Q: The target is a glycoside hydrolase family 25 protein from Bacillales: MQSRSESDVKGIDVSHWEGKIDWEKVKLEGFQFAYVKASESTSTKDPNFSRNVNGAKAAGLLVGAYHFARPDKNKASDEAEHFVSFLTQYPTDLLPVLDLEEPEDPKKISVTALVQWVQSFINVVKGKTGRDVMLYTGS

The starting binder is a nanobody: QVQLVESGGGLVQAGDSLRLSCAASGRTDSIVMEGWFRQAPGKERERVASIILNTGNIDYADSVKGRFTISRDNAKRTLYLQMNTLKPEDTAVYYCAAVDEAIKAYWGQGTQVTVSS

Here is the predicted structure of the unmutated complex.
């Protein structure tokens, strides 16, 4: 049986909050992949997405895109279609990620509604791009 | 579901060359990066060379630049490491690795390279 070690693959997550990134330094520090924020909600675009994707690729990192979910505010299909527009313009090596950290208040959406929201989001992305979606929930 | 098998290791003298091979089998269509790692006795495993499959982007550790060349035969699904001008400090177990689009890593069992002075 072959062995597996995910600790040998080191990555970072970035958005506009990190500002201008020196991707050569990131590579020199041993990072091999980057997840780059594309979108949030139904209309928010990360203004650094294109620069971060292109910079990470040019430095020789594997790149993936992520979407920050607002499941208490919007339909899953609307958010997924917003995200898909970035995925189709900027193909990436890694599976797309749904970043599911909000809402912090569990009373804003029931567990059942959240599960259905997530499934709908994943189905739309899969249907439009052919790609599975990985889920990220924070801590 | 991805199997990697290394070959080509052995005992050589300083200044010699060796070529390592890594044959990939199984469900390889989701692999996005392949590479060579090595681990010397008492040291942590280190990356030697890597290639991103769809762009062809290649990266080398500074210690091997100009001496080692990574390449791939896509039809045979085989990754190579040409190691020229070998030094005693290149002595290690060399591992082939692959990473899929979900960031799962797959490893071979390793092949020993020993360089005597």
């Amino acid at each position: 049986m072959q062995s597996r070690s995910e600790s040998d693959v080191k990555g970072i997550d970035v958005s506009h909050w990190e500002g201008k990134i020196d991707w050569e330094k990131v590579k020199l520090e041993g990072f091999q992949f980057a997840y780059v924020k594309a979108s949030e909600s139904t209309s928010t675009k990360d203004p650094n997405f294109s620069r971060n994707v292109n910079g990470a690729k040019a430095a020789g990192l594997l790149v993936g895109a992520y979407h920050f979910a607002r499941p208490d505010k919007n339909k899953a299909s609307d958010e997924a279609e917003h995200f898909v527009s970035f995925l189709t313009q900027y193909p990436t090596d890694l599976l797309p990620v749904l970043d599911l950290e909000e809402p912090e208040d569990p009373k804003k959406i029931s567990v059942t509604a959240l599960v259905q929201w997530v499934q709908s989001f994943i189905n739309v992305v899969k249907g439009k791009t052919g790609r599975d979606v990985m889920l990220y929930t924070g801590s | 579901q991805v199997q990697l098998v290394e070959s080509g290791g052995g005992l050589v003298q300083a200044g010699d060359s060796l070529r390592l091979s890594c044959a990939a089998s199984g469900r390889t269509d989701s692999i996005v990066m392949e590479g060579w790692f090595r681990q010397a006795p008492g040291k942590e495993r280190e990356r030697v060379a890597s290639i991103i499959l769809n762009t062809g982007n290649i990266d080398y550790a500074d210690s091997v630049k100009g001496r080692f060349t990574i390449s791939r035969d896509n039809a045979k699904r085989t990754l190579y490491l040409q190691m020229n001008t070998l030094k005693p400090e290149d002595t290690a177990v060399y591992y082939c690795a692959a990473v899929d689009e979900a960031i799962k890593a797959y490893w071979g069992q390793g092949t020993q390279v020993t360089v005597s002075s």

A: All structures and binding outcomes here are computed predictions, not measurements.

Q: Numbering each chain sequentially, is Val32→Ile + Asp59→Thr + Ile103→Leu in the binder likely to improve, impair or maintain binding?

A: It likely impairs it severely. In the starting design, our template, Val32 rests against target Leu62 and Asp93, and Asp59 forms a salt bridge with target Lys27. Ile103, in CDR3, sits among the target's hydrophobic Val9, Phe33, Tyr35 and Leu94. Threonine cannot keep the salt bridge, but the variant has no reliable pose to show which change matters.

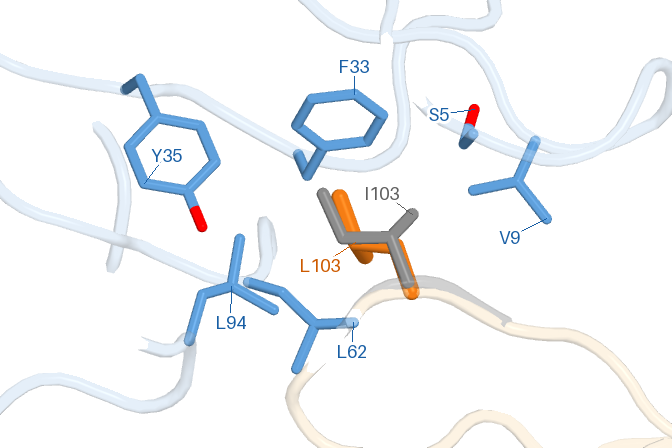
Ile103→Leu, with the old side chain gray, the new one orange, and target residues including Phe33, Tyr35 and Leu94 blue. The close-ups each come from a single predicted structure, whose polar contacts are dashed; the text follows the consensus of the predictions, so the two can differ.

Q: Does Val32→Ile + Ile52→Phe damage binding?

A: It does; predicted binding suffers badly. Ile52, in CDR2, lies along target Gly60, Leu61 and Leu62, sharing Leu62 with CDR1's Val32. Enlarging both may crowd that patch, though the new contacts are too uncertain to tell.

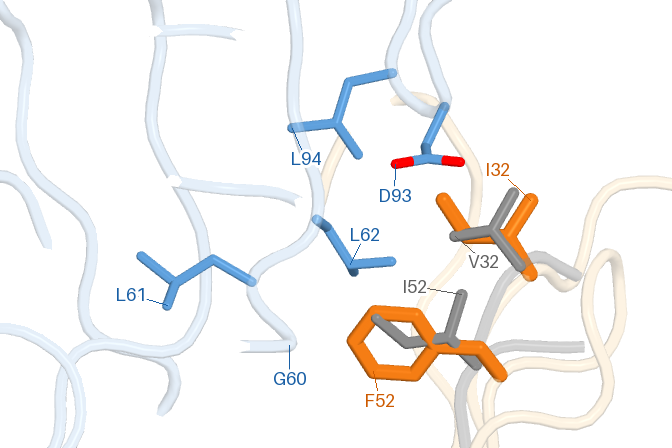
Val32→Ile + Ile52→Phe with target Gly60, Leu62 and Asp93.

Q: Does Ile103→Arg + Tyr106→Asp bind more tightly than the template?

A: No; modelled binding is far weaker, with no dependable placement on the target. Binder Tyr106 has no consistent contact to lose, so suspicion falls on putting charged arginine into Ile103's hydrophobic surroundings.

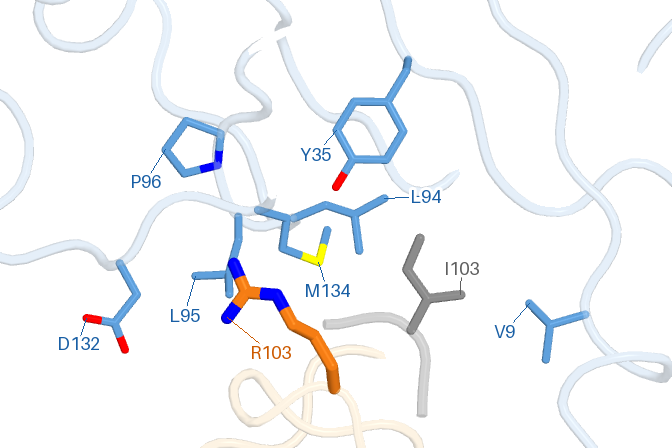
Ile103→Arg, laid onto the template's pose, with target Val9, Tyr35 and Leu94.

Q: What is your verdict on Ile103→Phe + Ala105→Asp: help, hindrance or neither?

A: A major hindrance, by prediction, and the binder's position becomes unclear. Phenylalanine is hydrophobic, but its ring may not fit where isoleucine does. Binder Ala105 only grazes target Val9, and aspartate there might be repelled by the target's nearby Glu6 and Asp8.

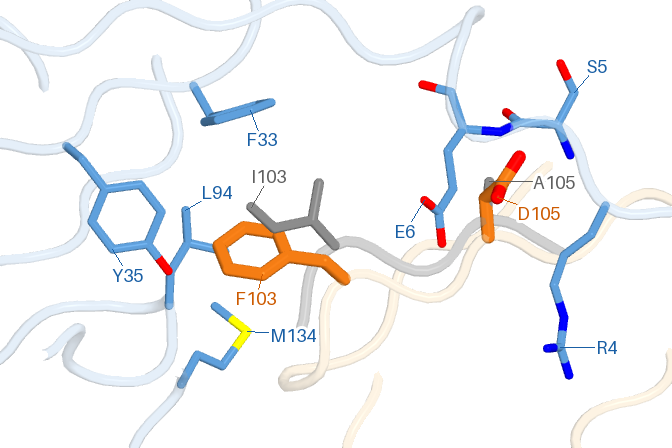
Ile103→Phe + Ala105→Asp, laid onto the template's pose, with target Glu6, Phe33 and Tyr35.

Q: How would you rate Ile103→Arg + Tyr106→Trp?

A: Very harmful, most likely. Binder position 106 stays aromatic this time, yet again no trustworthy pose emerges. That strengthens the inference that arginine is a poor substitute for Ile103's nonpolar packing, although neither variant isolates it.

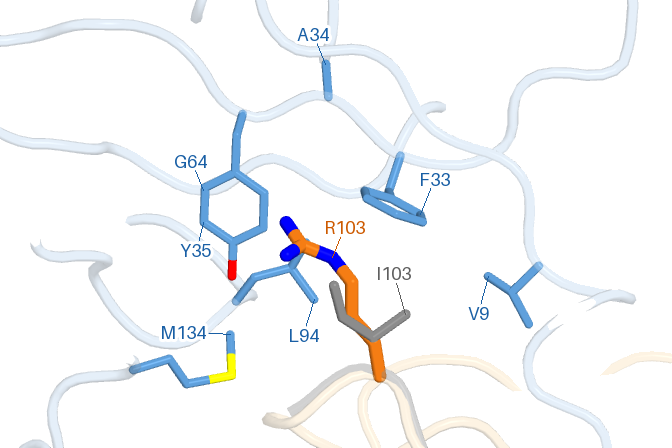
Ile103→Arg, laid onto the template's pose, with target Phe33, Tyr35 and Leu94.

Q: Is Met33→Ala + Ile52→Leu + Ala105→Phe favourable or unfavourable?

A: Unfavourable, as modelled. Met33 in CDR1 touches target Gln32 and Leu62, while the shorter alanine reaches only Leu62. Leu52, branched differently from isoleucine, keeps target Gly60 and Leu62 but loses Leu61. Phe105 settles against target Val9, while framework Trp107 leaves target Asp8. The lost packing seems to outweigh the gain.

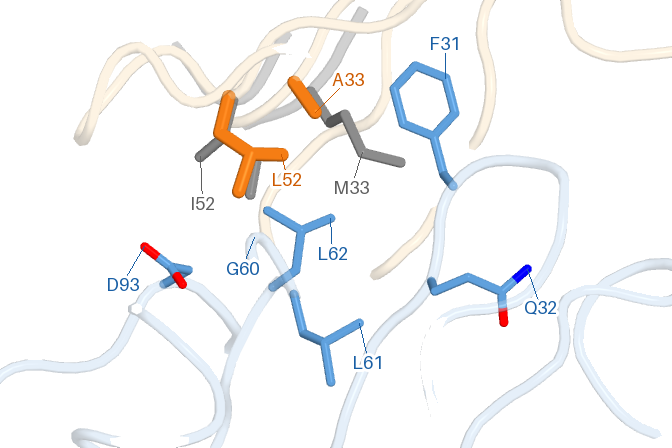
Met33→Ala + Ile52→Leu with target Gln32, Leu61 and Leu62.

Q: Would Met33→Lys + Asn57→Tyr improve, impair or maintain binding?

A: It likely improves it, and this variant becomes the template. In CDR2, Asn57 merely brushes target Gly60, whereas tyrosine covers Ala59 and Gly60 and hydrogen-bonds to the Ala59 backbone. Such small target residues plausibly let a ring lie close. Lys33 keeps target Leu62 and hydrogen-bonds to Gln32, though it approaches the like-charged target Lys27.

Either change could supply the gain. It comes despite binder Asp59, Ile103 and Trp107 losing their packing against target Lys27, Tyr35 and Asp8, respectively.

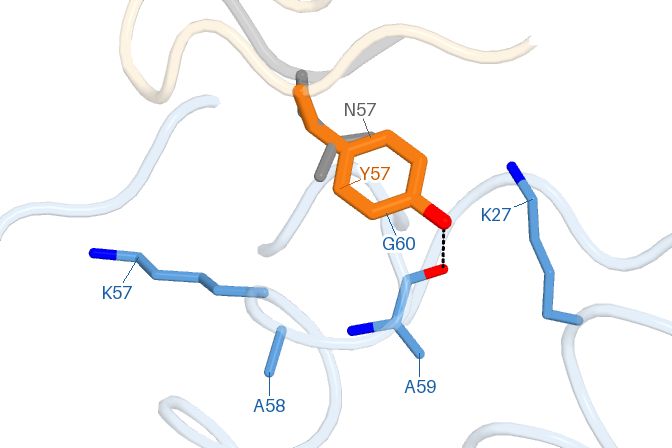
Asn57→Tyr with target Ala58, Ala59 and Gly60.

Q: Does Val32→Glu + Lys33→Asn hurt binding?

A: It does; computed binding falls sharply, leaving no credible pose. Glutamate brings a negative charge to where valine meets target Leu62 and acidic Asp93, so repulsion is plausible. Asparagine may also be too short to keep lysine's hydrogen bond to target Gln32.

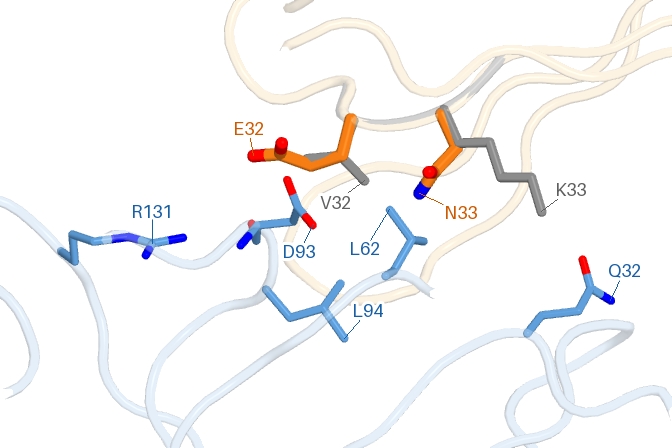
Val32→Glu + Lys33→Asn, laid onto the template's pose, with target Gln32, Leu62 and Asp93.

Q: Is Lys33→Ser + Tyr57→Asp + Ala102→Val a tighter binder than the template?

A: No; it is predicted to be much weaker, and its contacts cannot be assigned. Aspartate lacks the ring that covers target Ala59 and Gly60, and serine probably cannot reach target Gln32. Valine adds bulk where binder Ala102 lightly touches target Leu95 and Met134. Any of these could contribute.

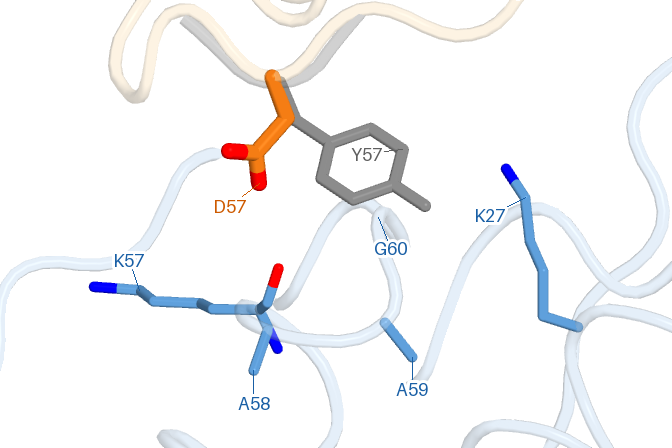
Tyr57→Asp, laid onto the template's pose, with target Ala59 and Gly60.

Q: Is Lys33→Ser + Ile52→Asn a help, a hindrance or neither?

A: A large predicted hindrance. Ser33 keeps target Leu62 but loses the bond to Gln32. Asn52 trades all of isoleucine's packing along target Gly60 to Leu62 for a hydrogen bond to Asp93, apparently a poor exchange. Elsewhere, binder Ile103 regains target Tyr35, but framework Arg47 comes near target Lys27, another positive charge.

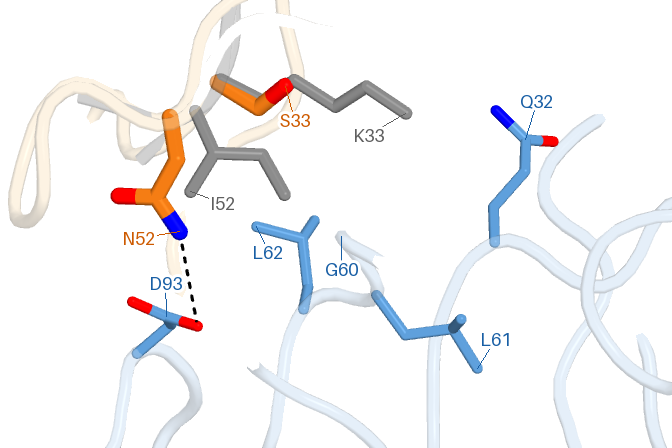
Lys33→Ser + Ile52→Asn with target Gln32, Leu62 and Asp93.

Q: How does Asn54→Ser + Thr55→Asn rate?

A: Beneficial, most likely, and both CDR2 changes join the template. Asn54 hydrogen-bonds to target Asp93 in the starting design but only skims it once Lys33 and Tyr57 are present. Serine restores the bond, perhaps because its compact hydroxyl suits the spacing. Asn55 grazes target Lys57, where threonine has no lasting contact, and binder Ala105 now meets target Glu6.

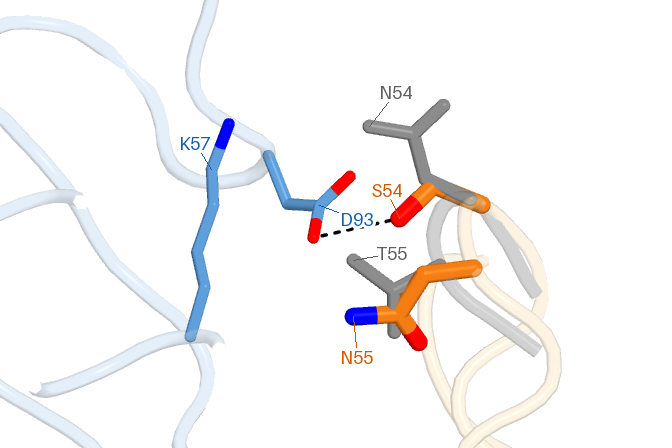
Asn54→Ser + Thr55→Asn with target Lys57 and Asp93.

Q: Would you call Tyr57→Lys + Val99→Leu favourable or unfavourable?

A: Unfavourable, in the prediction. Binder Lys57 contacts target Ala58 and bonds to its backbone, giving up tyrosine's hold on Ala59 and Gly60. In CDR3, Leu99 reaches target Val9, whereas valine only brushes Leu62, and Ala105 loses target Glu6. A flexible chain seems a poor replacement for the broad ring, though the changes aren't separated.

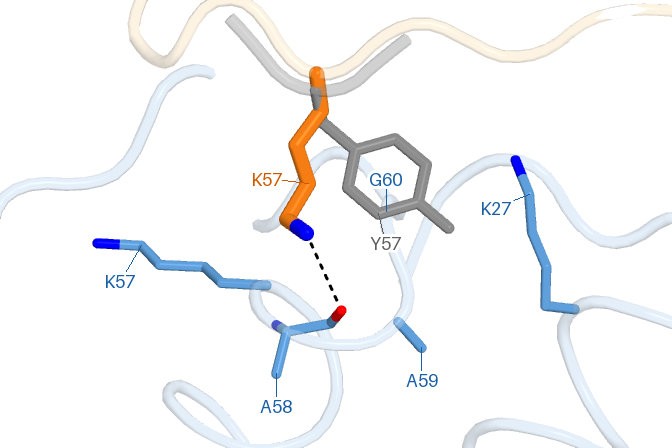
Tyr57→Lys with target Ala58, Ala59 and Gly60.

Q: Do you expect Tyr57→Ile + Ile103→Leu + Lys104→Leu to improve, impair or maintain binding?

A: It likely impairs it. Ile57 touches only target Ala58, and the hydrogen bond to Ala59 is gone. Leu103 keeps target Phe33 and Leu94 but loses Val9, while Leu104 gives up lysine's faint contact with target Ser5. This suggests that shape matters at binder positions 57 and 103, beyond hydrophobicity.

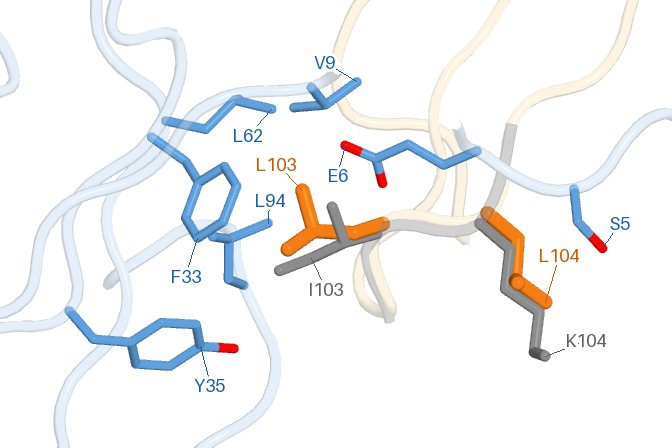
Ile103→Leu + Lys104→Leu with target Ser5, Val9, Phe33 and Leu94.

Q: Does Lys33→Ser + Val99→Ile + Ala105→Arg damage binding?

A: It doesn't; predicted binding improves, making this the template. Where Ala105 simply rests on target Glu6, arginine forms a salt bridge with target Asp8, lies against Val9, hydrogen-bonds to Gln32 and makes a backbone hydrogen bond with Ser5. A long, positive side chain seems well suited to this acidic loop.

Ile99 turns a marginal touch into packing against target Val9 and Leu62, and Ile103 recovers target Tyr35. Ser33 keeps target Leu62, shedding both the bond to Gln32 and the like charge near Lys27. Since Ser33 also occurs in much poorer variants, it is no guarantee of a gain, and the credit belongs to the combination.

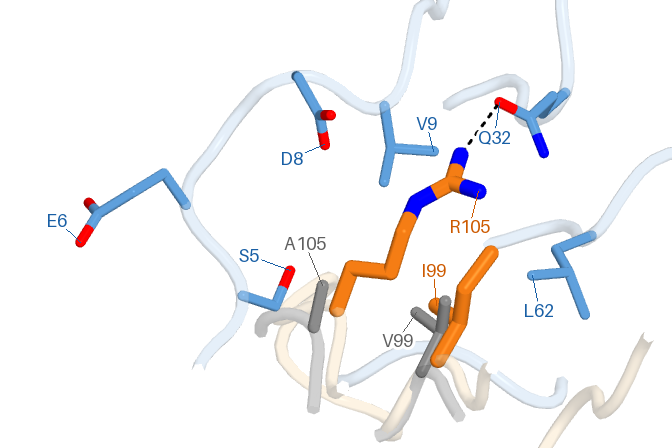
Val99→Ile + Ala105→Arg with target Ser5, Asp8, Val9, Gln32 and Leu62.

Q: Does Ile52→Gln + Glu101→Phe bind more tightly than the template?

A: No; expected binding is far weaker, and no convincing arrangement emerges. Glu101 in CDR3 lies against target Leu95, pairs with it backbone to backbone, and forms a salt bridge with target Arg131. Phenylalanine cannot supply that charge, while glutamine puts a polar group into Ile52's packing site. Either could be costly.

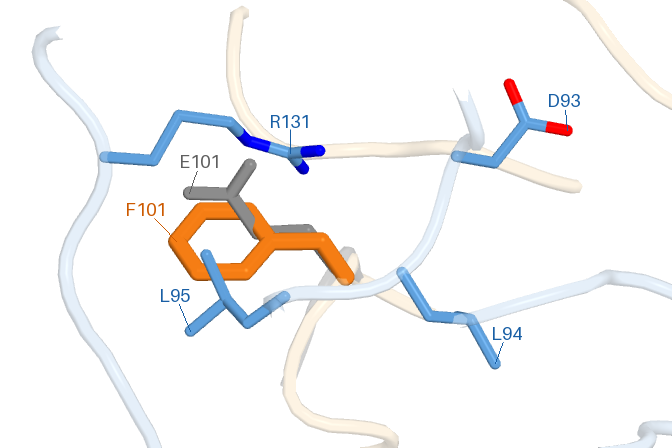
Glu101→Phe, laid onto the template's pose, with target Leu95 and Arg131.

Q: And your verdict on Glu34→Met + Arg105→Pro: help, hindrance or neither?

A: A severe hindrance, as computed. Pro105 touches only target Ser7, forfeiting arginine's links to Ser5, Asp8, Val9 and Gln32. Proline has no charge or backbone NH and restricts the loop's shape, which could explain the loss. Binder position 34 makes no steady target contact either way, though an indirect effect is possible.

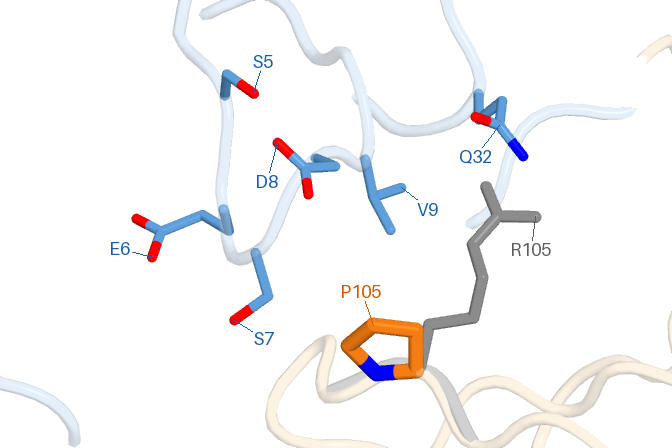
Arg105→Pro with target Ser5, Ser7, Asp8 and Gln32.

Q: Which design comes out best overall?

A: The one carrying Met33→Ser + Asn54→Ser + Thr55→Asn + Asn57→Tyr + Val99→Ile + Ala105→Arg. It is predicted to bind far better than the start, with a confidently modelled interface.

Its sequence is: QVQLVESGGGLVQAGDSLRLSCAASGRTDSIVSEGWFRQAPGKERERVASIILSNGYIDYADSVKGRFTISRDNAKRTLYLQMNTLKPEDTAVYYCAAIDEAIKRYWGQGTQVTVSS

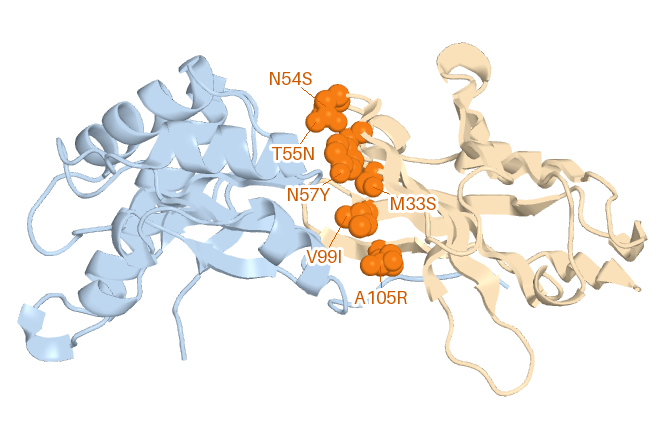
The final complex, with the target pale blue, the binder pale orange, and side chains that differ from the start as orange spheres.

Q: What does this target want from a binder?

A: The predictions favour closely fitted, branched hydrophobic side chains. The binder's Val32, Ile52 and Ile99 gather around target Leu62, with small Ser33 alongside, and Ile103 fits among target Val9, Phe33, Tyr35 and Leu94.

Around that packing, they favour matched polar groups: Arg105 for target Asp8 and Gln32, Glu101 for target Arg131, Asp59 for target Lys27, and Ser54's hydroxyl for target Asp93. At binder position 57, they prefer tyrosine, which offers target Ala59 and Gly60 a ring and a hydrogen bond.

Because the changes come in groups, the warnings are inferences. In the binder, the predictions argue against enlarging or charging Val32, replacing Ile52 or Ile103 even with leucine, removing Tyr57's ring or Glu101's charge, and placing aspartate or proline at position 105.